Student: How does a small helical binder hold a surface that mixes exposed leucine and tyrosine with small polar residues and the positive charges of arginine and lysine? That is the problem posed by this CinA C-terminal domain-containing protein from an unclassified Candidatus Omnitrophota bacterium.

The target sequence is: MSKTKELFSLLKKEKKTVALCESVTAGLVSYLLTRFSGASQIFKLGTAAYSLEAKNKLFGIPQKKLKETQGVSEGIARILAEKIRKLINSDIGASIVGFAGPKAKRGMKGVIFVGFSDKNKTVVKKIKLKGERNTIRKKAALLLIEFILENLKQ

The starting binder, a 77-residue minibinder, is: MTASEVLNMLINALFNAADSKTIEEQIEIYEEKIAKGEEEYAKLKAGEYNEEEEELLEDIKALLSFMKAQLKALKAQ

Predicted complex (target, then binder):
Amino acid sequence: MSKTKELFSLLKKEKKTVALCESVTAGLVSYLLTRFSGASQIFKLGTAAYSLEAKNKLFGIPQKKLKETQGVSEGIARILAEKIRKLINSDIGASIVGFAGPKAKRGMKGVIFVGFSDKNKTVVKKIKLKGERNTIRKKAALLLIEFILENLKQ
Amino acid sequence: MTASEVLNMLINALFNAADSKTIEEQIEIYEEKIAKGEEEYAKLKAGEYNEEEEELLEDIKALLSFMKAQLKALKAQ
């Protein structure tokens, strides 16, 4: 929560706009950023690309790549962050995909990829989170907020 | 319910709706939890609360507003 306020304040201070593509987090990051007064000044778009079909149709990610990765990989996170930014012409695009469980391929439960894209770079961070499904989703939302903040401060 | 419990209930509703198999199930979850959240918000708002609880009440109000927008979008499909 305090990191969220810091991110919101920094975005306002620098007059930077953000667009989010959420999958595993189900809109929680969008809520966390839009709960502050004046959020429309910095928040351009939050969308949930939850299904493989949505990722294909909205962002043009080839079906073969989606099936091979189940929509969760460094490459997917990278593409989603870049495409959401360009779609709405925001300063920042960000993405989050991952496996919250309870079912996941061996060793993949809790694997989260967060993506950040601006005009200069696109970066992705991979991390493995522990916990039950909804605990992982809450941690993942905070992870994305922290990742955006880190990349803005650089 | 405490303010913290109401906020957590609403966050879990976002997750449960996202896990639903049909749009009808998503709408049902949103309608049920928004109604409960508004009821509990009204009770808490009418009572006495400290500064920390006031911040949680603002968060609840914002999340209810966010969920109502999501519900409207779901019904428009």

Tutor: Its first and third helices face the site. Every structure here, and every gain, loss or tie, is a computed estimate rather than a measurement. Each candidate is compared with the reference, the best design so far.

Student: Binder Phe66, in the third helix, rests on target Ser30 and Tyr31. With tryptophan in place of Phe66, would binding get stronger?

Tutor: No, it is predicted to weaken. Tryptophan keeps Ser30 but loses Tyr31, although binder Ala18 gains target Tyr50. The larger ring may fit less well.

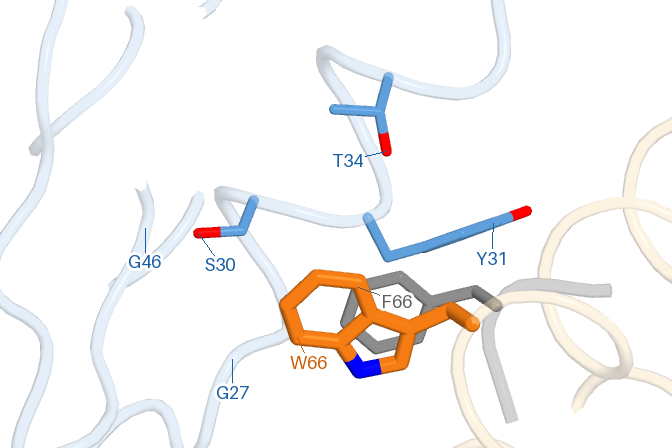
Tryptophan in place of Phe66 near target Ser30 and Tyr31, with the old side chain gray, the new one orange and target residues blue. Each close-up shows one of several predicted models, with close polar atoms joined by dashes; the text goes by what most predictions agree on, which may be fewer bonds.

Student: Leu14, in the binder's first helix, only grazes target Ala26 and Leu28. Could isoleucine in place of Leu14 cost some grip?

Tutor: Yes, the predicted grip loosens sharply, and no reliable bound arrangement emerges. Branching next to the backbone may disturb the helix or its packing.

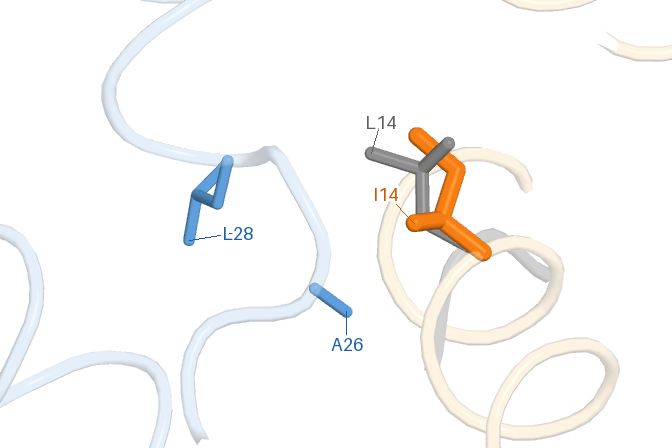
Isoleucine in place of Leu14, near target Ala26 and Leu28.

Student: On the same helix, Ile11 lies against target Leu28 and Lys138. Would aspartate in place of Ile11 make a stronger or a weaker candidate?

Tutor: Much weaker, the prediction suggests, with no dependable placement. Aspartate could in principle pair with the lysine, but it probably brings charge where the leucine needs a nonpolar partner.

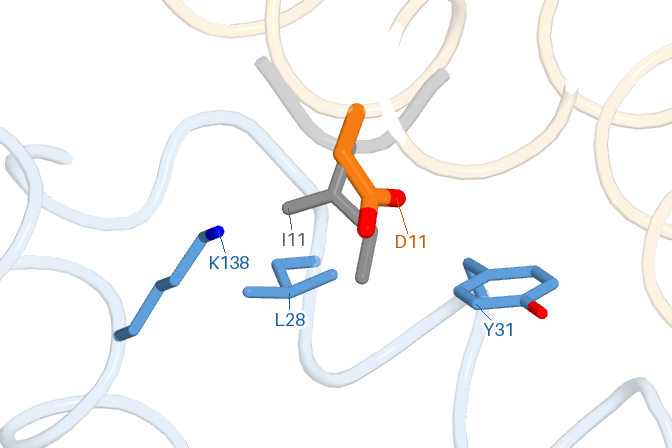
Aspartate in place of Ile11, near target Leu28, Tyr31 and Lys138.

Student: With methionine in place of Ile11, facing that same Leu28 and Lys138, would binding strengthen?

Tutor: No, computed binding falls steeply, again without a trustworthy complex. Methionine is nonpolar too, so isoleucine's compact, branched shape seems to matter as well.

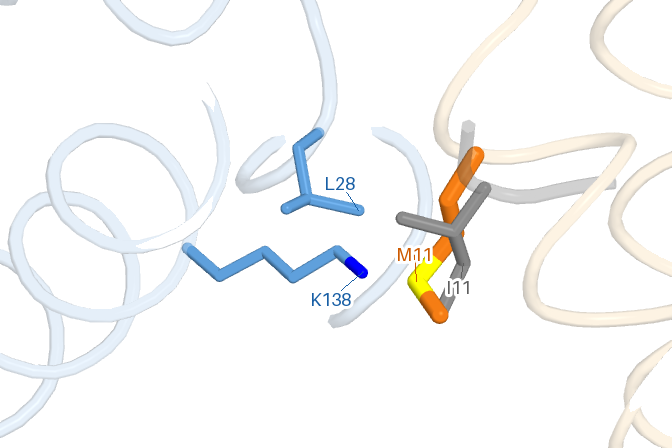
Methionine in place of Ile11, near target Leu28 and Lys138.

Student: Leu63, in the binder's third helix, leans on target Tyr31. Could isoleucine in place of Leu63 loosen the hold?

Tutor: No, the modelled hold tightens, and this becomes the reference. Isoleucine still meets Tyr31, while binder Ala18 and Gln26 now pack against target Tyr50 and binder Tyr30 hydrogen-bonds to it. Binder Phe15 leaves target Leu28, and target Tyr31 loses both binder Phe66 and a backbone hydrogen bond with binder Asp59. The new shape apparently lets the binder settle differently.

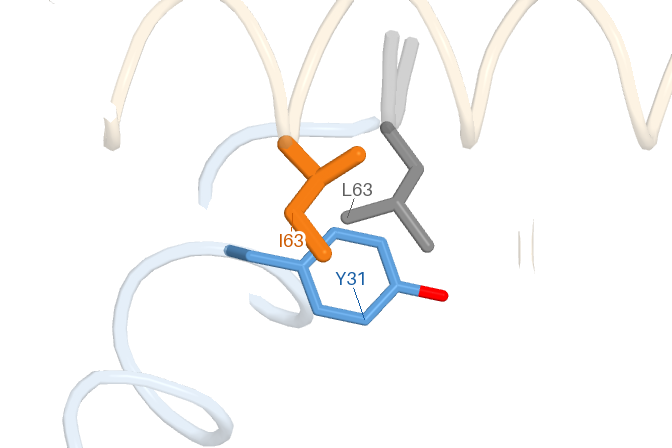
Isoleucine in place of Leu63, beside target Tyr31.

Student: With Ile63 now against target Tyr31, is valine in place of Ile63 a stronger or a weaker candidate?

Tutor: Stronger, by the prediction, so valine is carried forward. It retains Tyr31, and binder Gln70 gains a hydrogen bond to target Thr47. A shorter side chain may let the third helix sit closer.

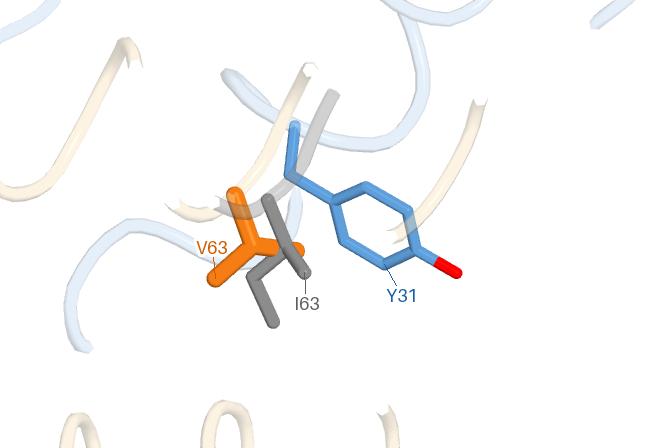
Valine in place of Ile63, beside target Tyr31.

Student: Asn12, in the binder's first helix, just brushes target Asn134. With aspartate in place of Asn12, would binding improve?

Tutor: No, it is expected to weaken greatly, and the binder finds no convincing position. So faint a contact doesn't explain this, but adding negative charge near a basic patch is evidently no sure gain.

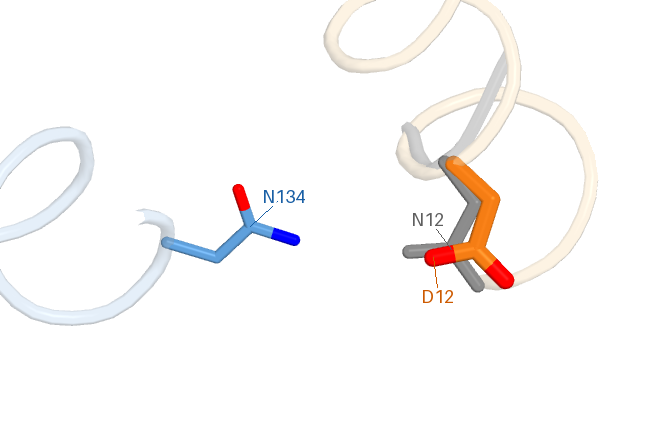
Aspartate in place of Asn12 near target Asn134, with the variant laid onto the earlier design's pose.

Student: Asp59, in the binder's third helix, touches target Tyr31 and forms a salt bridge with target Arg35. Could glycine in place of Asp59 cost some grip?

Tutor: No, the predicted grip tightens, making this the reference. Glycine hardly reaches either residue, but binder Leu7 now meets target Tyr31, binder Leu14 meets target Gly27, and binder Ala62 meets target Thr34. Removing the side chain perhaps allows a closer fit that outweighs the salt bridge.

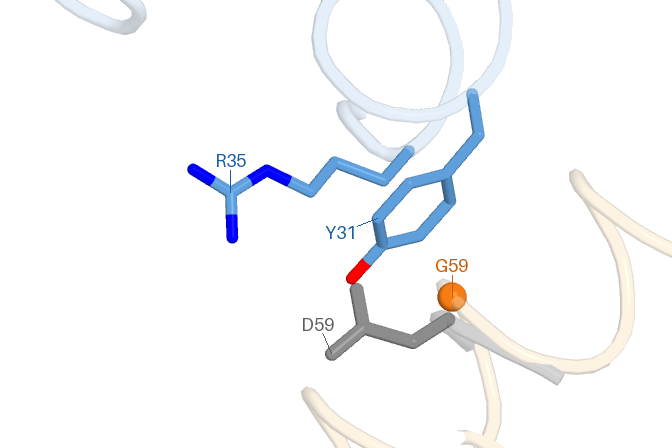
Glycine in place of Asp59, near target Tyr31 and Arg35.

Student: Binder Phe66 now sits against target Gly27, Ser30, Gly46 and Thr47. In this setting, does tryptophan in place of Phe66 give a stronger or a weaker candidate?

Tutor: Far weaker, as modelled. Tryptophan trades Gly46 and Thr47 for target Ala48, and binder Phe15 slips from target Leu28 to Ala26. The new contacts of binder Leu14 and Ala62 vanish too. In both settings, the ring seems too large.

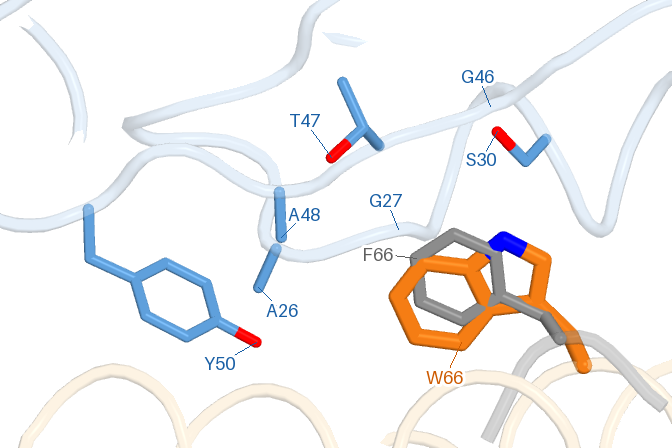
Tryptophan in place of Phe66, among target Gly27, Ser30, Gly46, Thr47 and Ala48.

Student: Ala62, a turn earlier on that helix, nestles against target Thr34 and Arg35. With glycine in place of Ala62, would binding get stronger?

Tutor: No, the prediction is much weaker binding. Glycine scarcely reaches Thr34 and loses Arg35, though binder Phe15 picks up target Ala26. Alanine's methyl group probably fills a small space and steadies the helix.

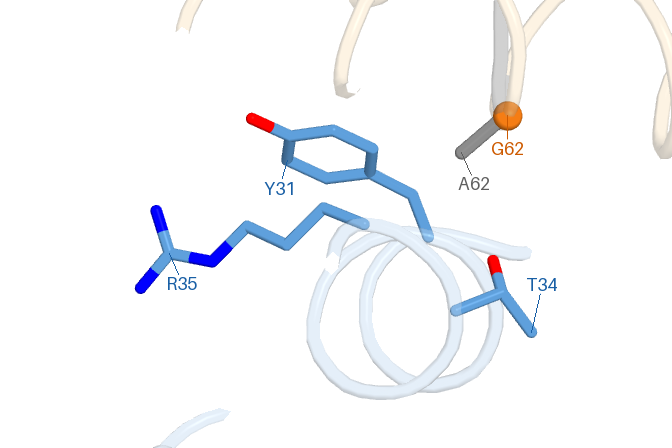
Glycine in place of Ala62, near target Thr34 and Arg35.

Student: Could leucine in place of Ala62, at that same spot by target Thr34 and Arg35, loosen the grip?

Tutor: Yes, the computed grip loosens drastically, leaving no credible complex. Taken with glycine, this suggests room for a methyl group and little more.

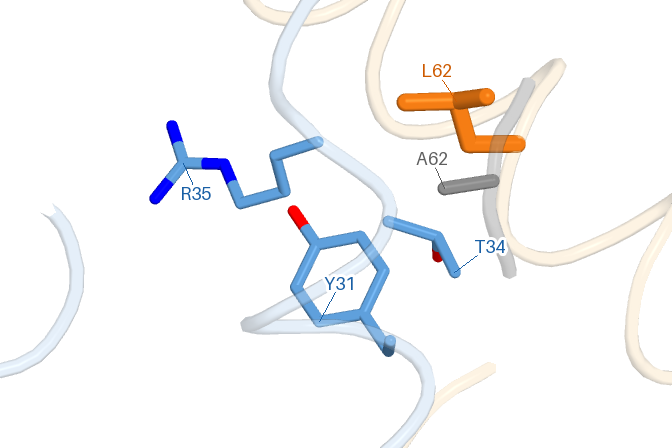
Leucine in place of Ala62, near target Tyr31, Thr34 and Arg35.

Student: Asn50, in a binder loop, has no lasting contact with the target. Is threonine in place of Asn50 stronger or weaker?

Tutor: Neither; it is predicted to be about equivalent, so the reference stays. Threonine also remains clear of the target, which may explain the tie, although binder Phe66 loses target Gly46 and Thr47.

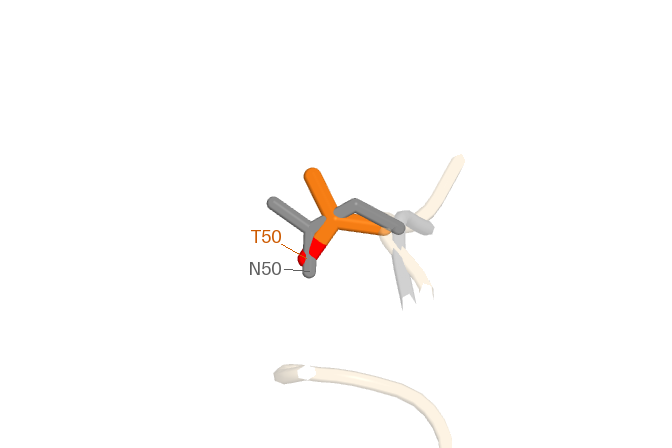
Threonine in place of Asn50, with no target residue close enough to draw.

Student: Gln70, in the binder's third helix, hydrogen-bonds to target Thr47 and the backbone of target Ala48, and also packs against Ala48. With alanine in place of Gln70, would binding strengthen?

Tutor: No, modelled binding drops steeply. Alanine makes no persistent contact, and binder Phe15 shifts from target Leu28 to Ala26. Glutamine's long reach and amide group likely anchor the helix to this target strand.

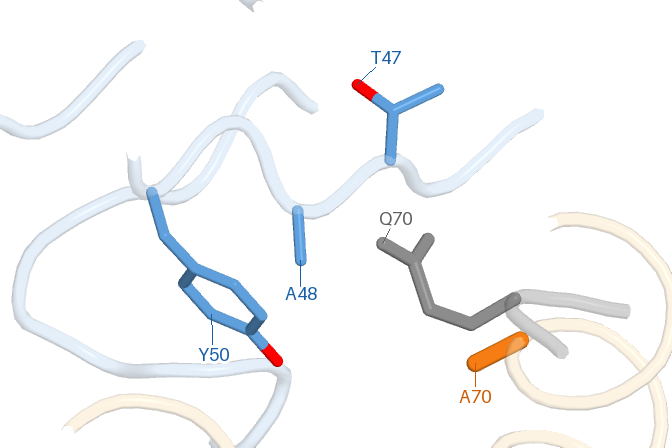
Alanine in place of Gln70, near target Thr47 and Ala48.

Student: Lys33, in the binder's second helix, doesn't regularly touch the target. Could tyrosine in place of Lys33 cost any grip?

Tutor: Yes, the expected grip loosens. Tyrosine stays off the target too, while binder Leu14 loses target Gly27 and binder Phe15 gains target Ala26. The effect looks indirect, and these contacts don't establish its cause.

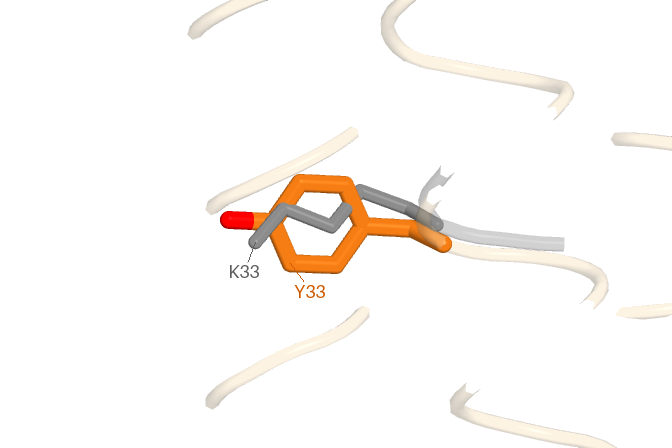
Tyrosine in place of Lys33, with no target residue close enough to draw.

Student: Ala17, in the binder's first helix, lightly touches target Tyr50. Would glycine in place of Ala17 be stronger or weaker?

Tutor: Much weaker, according to the prediction. That light touch disappears, which seems too little to account for it. Glycine may also destabilize the helix.

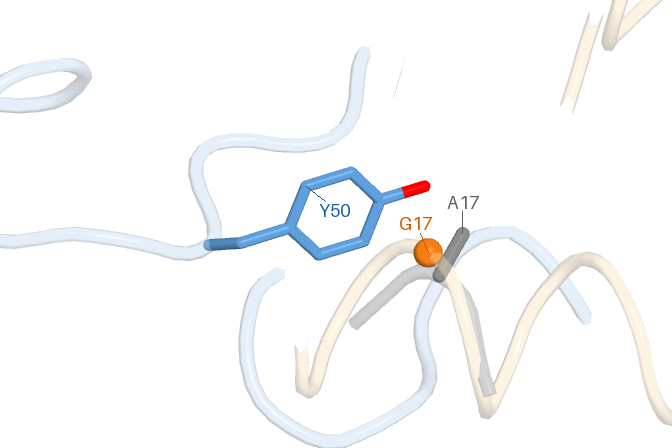
Glycine in place of Ala17, near target Tyr50.

Student: Phe15, also in that helix, lies against target Leu28, Asn134, Arg137 and Lys138. With methionine in place of Phe15, would binding get stronger?

Tutor: No, it is predicted to weaken greatly. Methionine keeps Asn134 and Arg137, adding a backbone hydrogen bond with the latter, but loses Leu28 and Lys138. Binder Phe66 also leaves target Thr47, and binder Gln70 leaves target Ala48. A broad, rigid ring probably spans this patch better than a flexible chain.

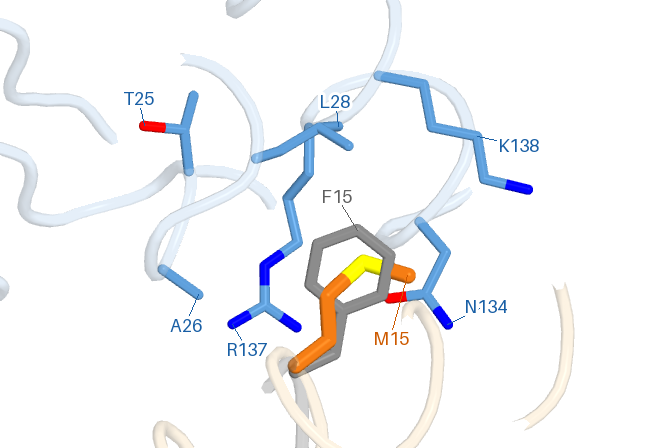
Methionine in place of Phe15, near target Leu28, Asn134, Arg137 and Lys138.

Student: Which design comes out best overall?

Tutor: The one with valine in place of Leu63 and glycine in place of Asp59. It is predicted to bind far better than the start, with a confidently modelled interface.

Its sequence is: MTASEVLNMLINALFNAADSKTIEEQIEIYEEKIAKGEEEYAKLKAGEYNEEEEELLEGIKAVLSFMKAQLKALKAQ

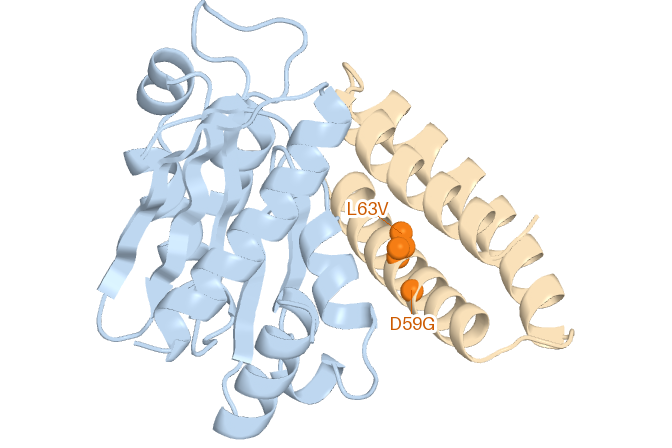
The whole final complex, with the target pale blue, the binder pale orange and the side chains that differ from the start as orange spheres.

Student: So what does this target want from a binder?

Tutor: The predictions favor closely fitted nonpolar side chains, flanked by polar anchors. On the binder's first helix, that means branched Ile11 against target Leu28 and Tyr31, Leu14 over target Gly27, and aromatic Phe15 between target Leu28 and the basic patch. Binder Asp19 pairs with target Arg133 and Arg137, while binder Ala18, Gln26 and Tyr30 gather around target Tyr50, though no substitution tests those positions.

On the third helix, they favor small residues, Gly59, Ala62 and Val63, facing target Tyr31, Thr34 and Arg35. Further along, binder Phe66 covers target Gly27, Ser30, Gly46 and Thr47, and binder Gln70 hydrogen-bonds to target Thr47 and Ala48.

They argue against extra bulk at binder positions 62 and 66, aspartate at 11 or 12, glycine at 17 or 62, alanine at 70 and tyrosine at 33. Even mild nonpolar swaps at 11, 14 and 15 fare badly, so shape appears to count as much as chemical class.